# Editing a nanobody against a Pseudoalteromonas tunicata protein

The target is an orphan protein from Pseudoalteromonas tunicata.

Target sequence: MSQAEQKLSEITQDKSCDASYQCRVLAIGEKACGGASEYLIFSSKNTSTEHAEHLASEITSFEQIYNKQNQALATCQHLLPPQTLCINSSCQEYKLIKP

Starting nanobody, numbered sequentially: EVQLQASGGGFVQPGGSLRLSCAASGSTSSINVVGWFRQAPGKEREFVSAIGVRATTRSYYADSVKGRFTISRDNSKNTVYLQMNSLRAEDTATYYCAPISANSNGWDYDYWGQGTQVTVSS

The predicted pose of the binder on its target:
Amino acid sequence: MSQAEQKLSEITQDKSCDASYQCRVLAIGEKACGGASEYLIFSSKNTSTEHAEHLASEITSFEQIYNKQNQALATCQHLLPPQTLCINSSCQEYKLIKP
Amino acid sequence: EVQLQASGGGFVQPGGSLRLSCAASGSTSSINVVGWFRQAPGKEREFVSAIGVRATTRSYYADSVKGRFTISRDNSKNTVYLQMNSLRAEDTATYYCAPISANSNGWDYDYWGQGTQVTVSS
Repeated sequence: MSQAEQKLSEITQDKSCDASYQCRVLAIGEKACGGASEYLIFSSKNTSTEHAEHLASEITSFEQIYNKQNQALATCQHLLPPQTLCINSSCQEYKLIKP
Repeated sequence: EVQLQASGGGFVQPGGSLRLSCAASGSTSSINVVGWFRQAPGKEREFVSAIGVRATTRSYYADSVKGRFTISRDNSKNTVYLQMNSLRAEDTATYYCAPISANSNGWDYDYWGQGTQVTVSS
């Protein structure tokens, strides 16, 4: 786990929120065939969005470099970004239940 | 907008050393990673090394230069350095620096300047 990954985890631990607009989804990394390696839900209430985005961007840039340098092969199953809402004062993943 | 300017190239004998500089100017707040690339005549541009310049100081090297080249930064001068040691003839190329981001791969060098020539010859 890189320093950026550890720091991103630390600053995004606090999921507390007052409203759903504070709940954000952050794309992290890049698979060899494109698309994010992971998605992270975070709250902008007590966490700098700019700081979280810079850490995610660094992780993504180095994965892009690694994939190009190593000709990494991966299945092209792209992760879908989760939906997030403020539920019980915490940013949570919300799965669409609408039929 | 940001401008990255590479400098410090020259003529050197095999086994010699050079230090390249990549000076950033303009709107540098959006740069998270800076990469060094090189292109020899008749060959495609190839990745050399990269360093984080904002969130952390993580670095990465192409296998062909690992152990011989060291990338570093001086954020007070908005400058990234590439210390090249134990130079070989195959290191002869024009060296470029460019930002690497999720929205830009840095592989389109037409807009980032002419680079700096490194020639390694006996």

Every structure and binding outcome here is a computed prediction, and nothing has been measured.

## V to H at position 33, G to F at position 52

What do rings in the binder's CDR1 and CDR2 loops do?

Result: The variant ranks far below the starting baseline. Binder V33 originally rests against target E58, S61 and F62, but the variant cannot be placed reliably, perhaps through crowding.

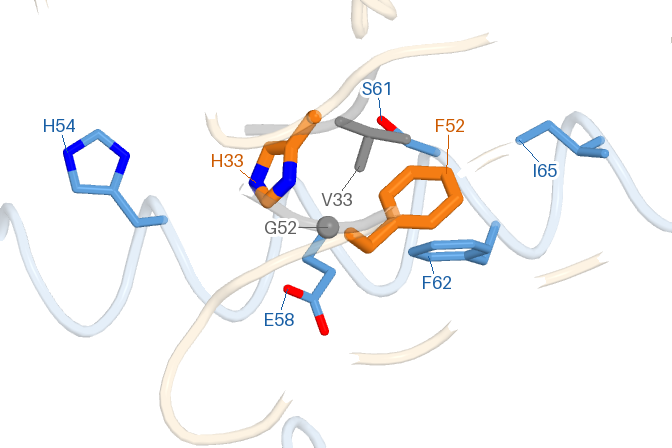
Edits to H33 and F52 overlaid on the earlier pose near target E58 and F62, with old side chains gray, new ones orange and target residues blue. These views use one predicted model apiece and draw its polar contacts as dashes; a bond that most other predictions lack is treated as absent in the text.

## G to S at position 52

How does a small hydroxyl fare here?

Result: Predicted binding is about unchanged, so the baseline stays. Glycine only grazes target E58, whereas serine packs against it and forms a hydrogen bond. Binder T57 also bonds to target Q3, without evident benefit.

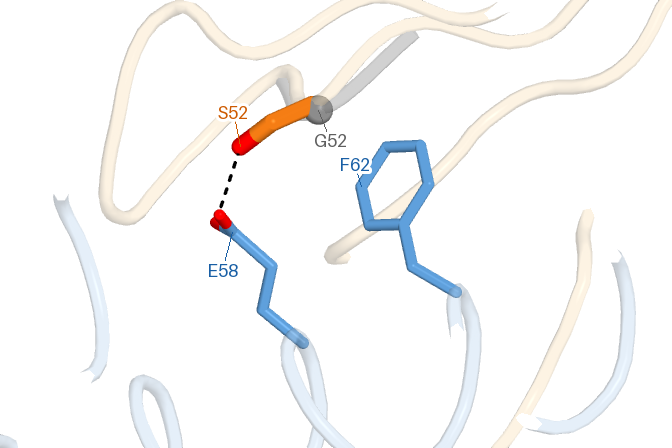
The edit to S52 beside target E58 and F62.

## V to Q at position 33, A to Q at position 102, N to K at position 105

What about longer polar side chains in CDR1 and CDR3?

Result: This is a large predicted loss. Binder A102 previously meets target T60, and binder N105 skims target K68. No dependable pose emerges, and no single edit can be blamed.

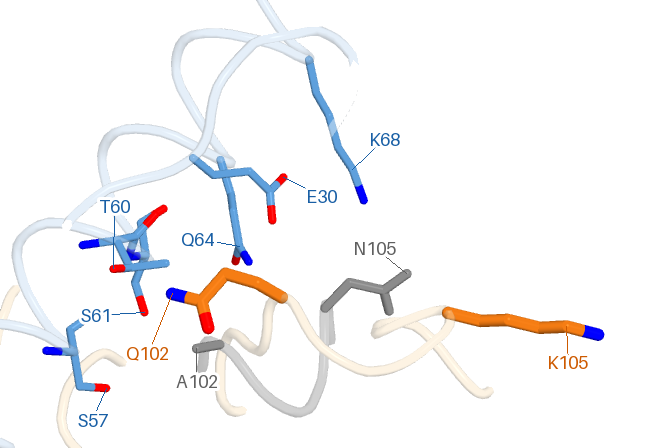
Edits to Q102 and K105 overlaid on the earlier pose near target T60 and K68.

## N to L at position 32

What happens when a CDR1 amide gives way to hydrocarbon?

Result: The variant ranks about level and is not kept. Hydrogen bonds to target H54 and S57 disappear, as do binder V33's and I100's contacts with target S61. Leucine's packing against H54 may compensate.

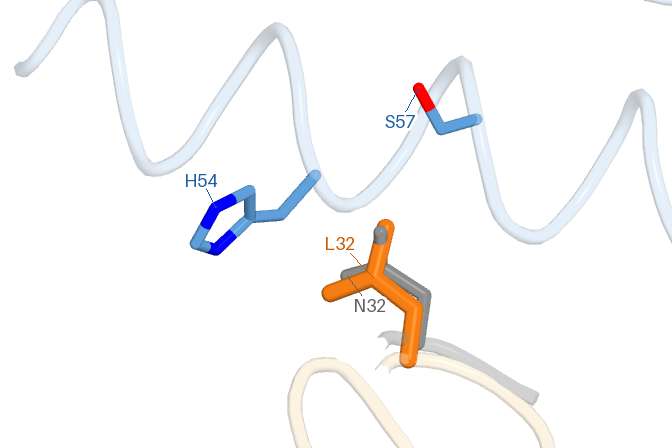
The edit to L32 beside target H54 and S57.

## V to I at position 33

Does one extra carbon matter?

Result: Predicted binding is far weaker. Valine fits against target E58, S61 and F62, while isoleucine leaves the pose uncertain. This isolated edit suggests a tight limit on size or shape.

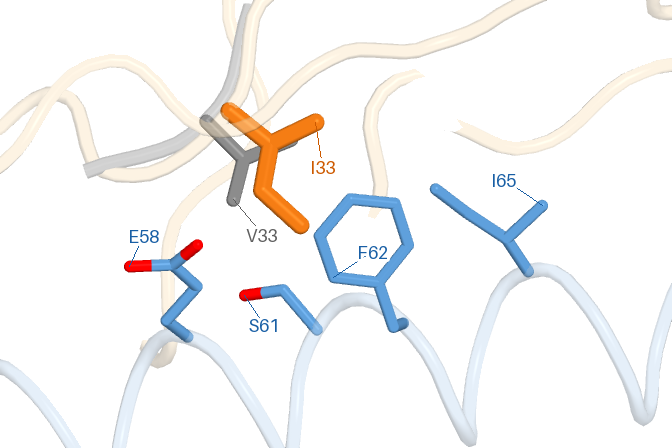
The edit to I33 beside target E58, S61 and F62.

## G to K at position 52

What does a long, positive side chain do here?

Result: It is predicted to diminish binding sharply. Glycine lies near target E58 and F62, but despite that nearby acid, lysine yields no reliable pose. Since serine is tolerated, space is probably limiting.

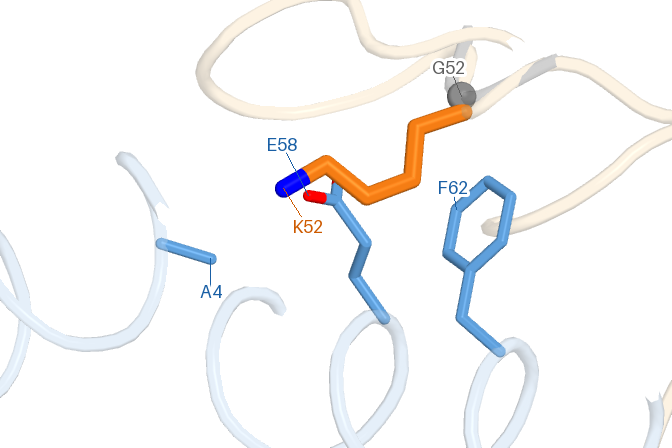
The edit to K52 overlaid on the earlier pose near target E58 and F62.

## N to D at position 32

What if this amide becomes a similarly sized acid?

Result: The variant is predicted to bind better and becomes the baseline. Aspartate keeps the hydrogen bonds to target H54 and S57 and adds packing against H54. Its carboxylate may be a stronger acceptor with the same reach.

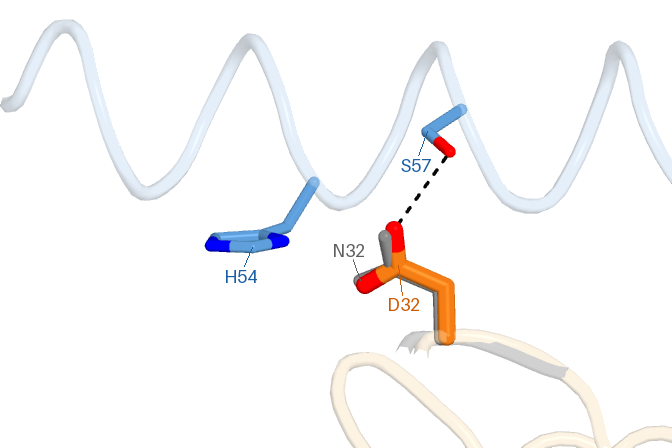
The edit to D32 beside target H54 and S57.

## D to Q at position 32, S to H at position 59

How does a longer amide fare alongside a CDR2 histidine?

Result: The pair ranks lower. Glutamine still touches target H54 but loses both hydrogen bonds, the likelier cause, since binder position 59 only brushes target F62 either way.

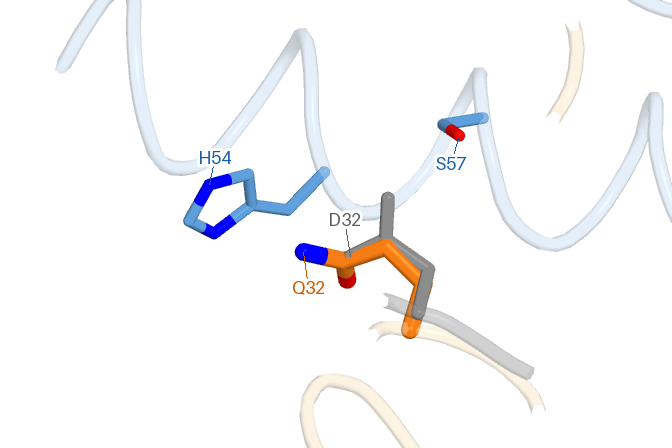
The edit to Q32 beside target H54 and S57.

## S to T at position 29, D to R at position 32

What follows from an added methyl and a reversed charge?

Result: Predicted binding is much weaker. Binder S29 scarcely reaches target H54, whereas binder D32 bonds to it. That makes arginine the main suspect, though there is no trustworthy pose to check.

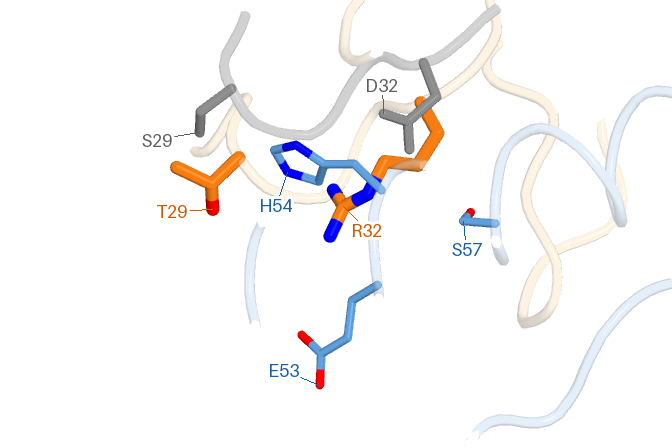
Edits to T29 and R32 near target E53, H54 and S57.

## D to W at position 32, I to F at position 51

How do two aromatic side chains fare?

Result: They bring a large predicted loss. Tryptophan removes the acid that bonds to target H54 and S57, while binder I51 is originally marginal to target F62. The complex becomes uncertain, and the effects cannot be separated.

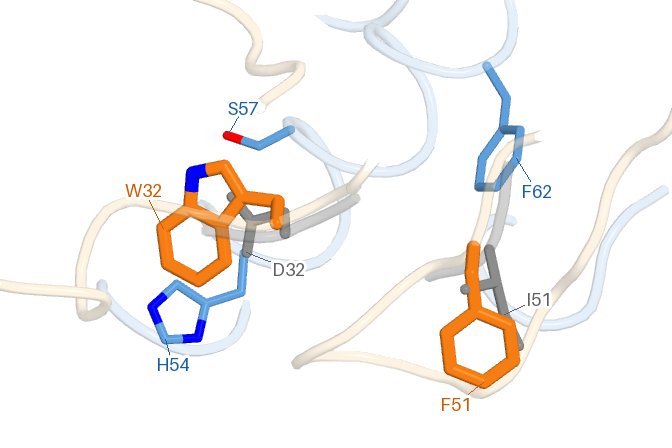
Edits to W32 and F51 near target H54, S57 and F62.

## D to H at position 32

What does histidine alone do here?

Result: The variant ranks far lower. The ring lies against target H54 and S57 without aspartate's hydrogen bonds, and binder Y60 loses target Q69. Packing apparently cannot replace the acid's bonds.

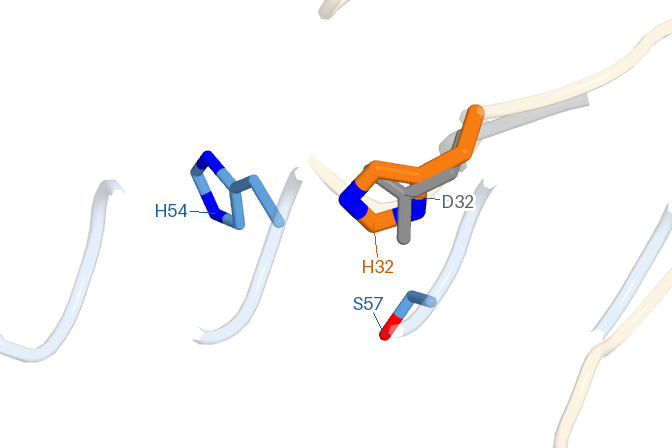
The edit to H32 beside target H54 and S57.

## S to K at position 59, A to P at position 102

What about lysine in CDR2 with proline in CDR3?

Result: This is a predicted gain, and both edits join the baseline. Proline keeps alanine's packing against target S57 and T60 but loses a backbone hydrogen bond to S61. Lysine, like serine, hardly meets target F62. These contacts do not explain the gain, though proline might stiffen its loop.

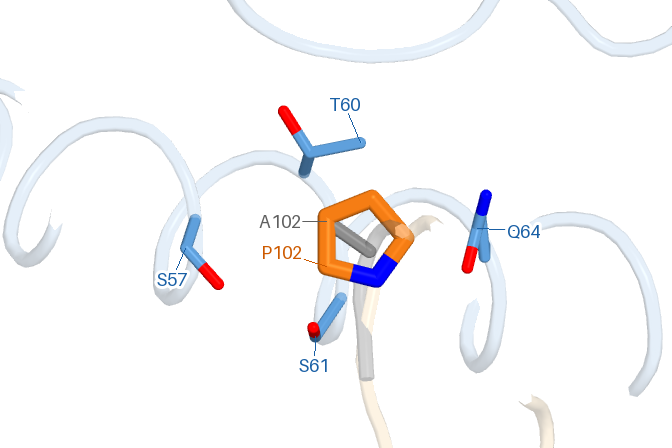
The edit to P102 beside target S57, T60 and S61.

## D to H at position 32, R to N at position 54

How does histidine fare when a CDR2 arginine is also replaced?

Result: The variant is predicted to bind worse. Histidine again packs without hydrogen bonding, and binder position 54 gives up its salt bridge to target E50 and its bond to H54. Binder V33 also loses target E58.

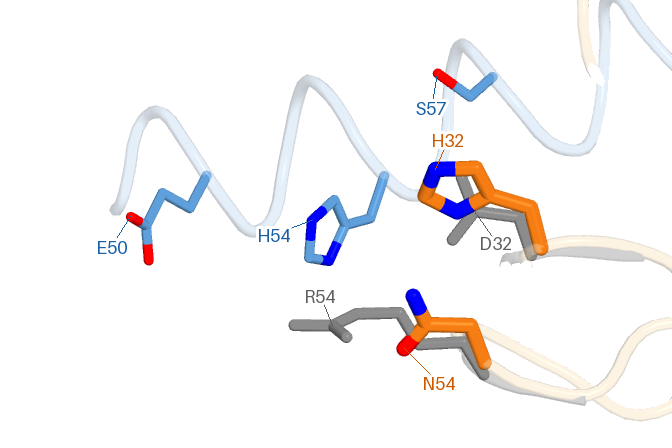
Edits to H32 and N54 near target E50, H54 and S57.

## A to K at position 50, R to K at position 58, I to L at position 100

What do two lysines and a shifted branch do?

Result: Together they rank far lower. In the baseline, binder R58 contacts target S2 and F62, and binder I100 contacts target I65. Replacing the binder's small A50 may crowd F62 and I65, but without a credible pose the cause stays open.

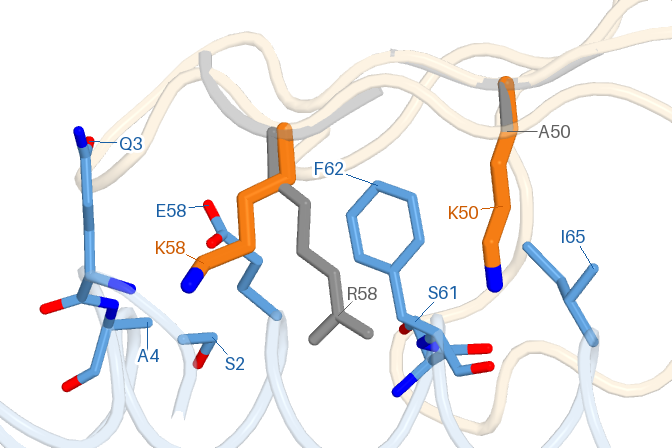
Edits to K50 and K58 overlaid on the earlier pose near target F62 and I65.

## S to G at position 29, A to D at position 55, T to D at position 57

What comes of a CDR1 glycine and two CDR2 acids?

Result: The edits are predicted to boost binding, and all enter the baseline. Binder D55 retains packing against target L55, adding a hydrogen bond to H51 and a backbone one to K7. These may outweigh repulsion from target E58 and binder R54's lost bonds to target E50 and H54. Binder G29 and D57 make only glancing contact, but no edit is tested alone.

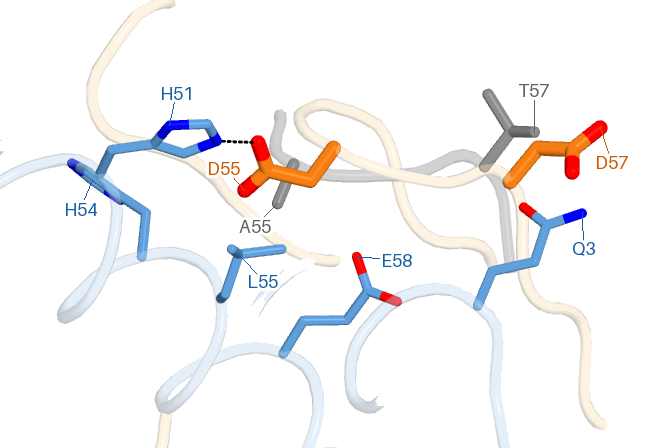
Edits to D55 and D57 near target Q3, H51, L55 and E58.

## R to S at position 54, T to I at position 56

What if CDR2 gains one hydroxyl and gives up another?

Result: A large predicted loss follows. Binder T56 nestles against target Q3, A4 and E58, hydrogen bonding to E58, while isoleucine holds no lasting contact. Binder position 54 trades packing against target H54 for a bond to E58, and binder D55 loses target K7 and L55. Threonine may anchor this loop.

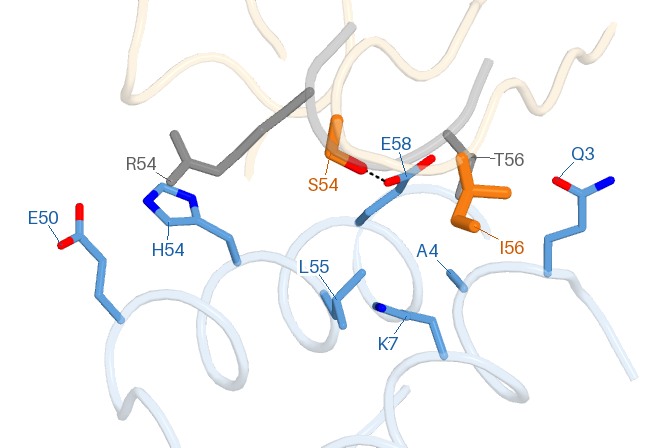
Edits to S54 and I56 near target Q3, A4, H54 and E58.

## R to N at position 58

How does a short amide compare with arginine?

Result: Predicted binding is much weaker. Asparagine keeps contact with target F62 and bonds to E58, while binder R54 and D57 gain bonds to target H54 and Q3. However, binder T56 loses its backbone hydrogen bond to target E58, which may matter more than these additions.

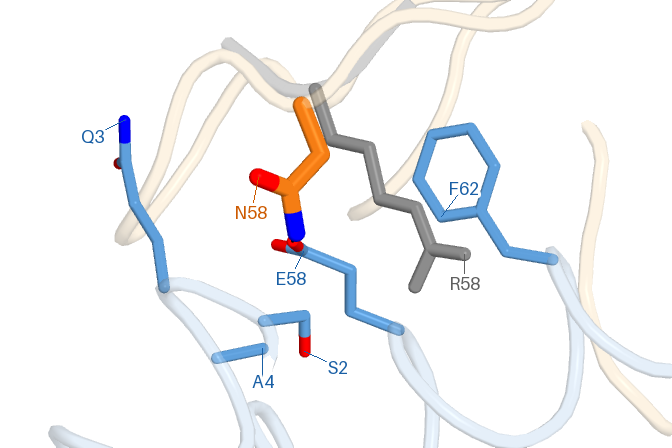
The edit to N58 beside target E58 and F62.

## What this target wants from a binder

The best design, which ranks far higher than the start, is: EVQLQASGGGFVQPGGSLRLSCAASGSTGSIDVVGWFRQAPGKEREFVSAIGVRDTDRKYYADSVKGRFTISRDNSKNTVYLQMNSLRAEDTATYYCAPISPNSNGWDYDYWGQGTQVTVSS

It carries the new binder residues G29, D32, D55, D57, K59 and P102, and its interface is confidently predicted.

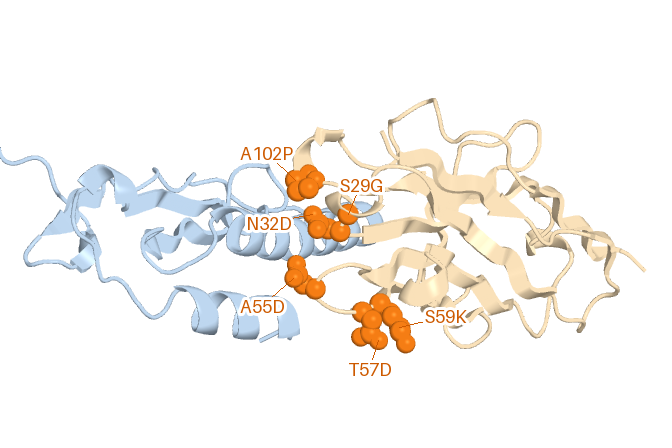
The final complex, with the target pale blue, the binder pale orange and changed side chains as orange spheres.

On this largely helical site, the predictions favor a short acid at binder position 32, bonding to target H54 and S57. This is the only gain traced to a single edit. In CDR2, they favor binder T56 bonded to target E58 and binder R58 against target F62. Binder D55, reaching target K7 and H51, and binder P102, against target S57 and T60, are supported only as parts of combined edits.

Hydrophobic packing supplies much of the rest. Binder V33 meets target F62, while binder F47, Y60, I100 and W107 gather around target I65, though the three aromatics are never varied.

The predictions argue against enlarging binder V33, placing a long side chain at position 52, exchanging D32 for a bulkier residue or shortening R58 to asparagine. They appear to reward a close fit more than extra hydrogen bonds.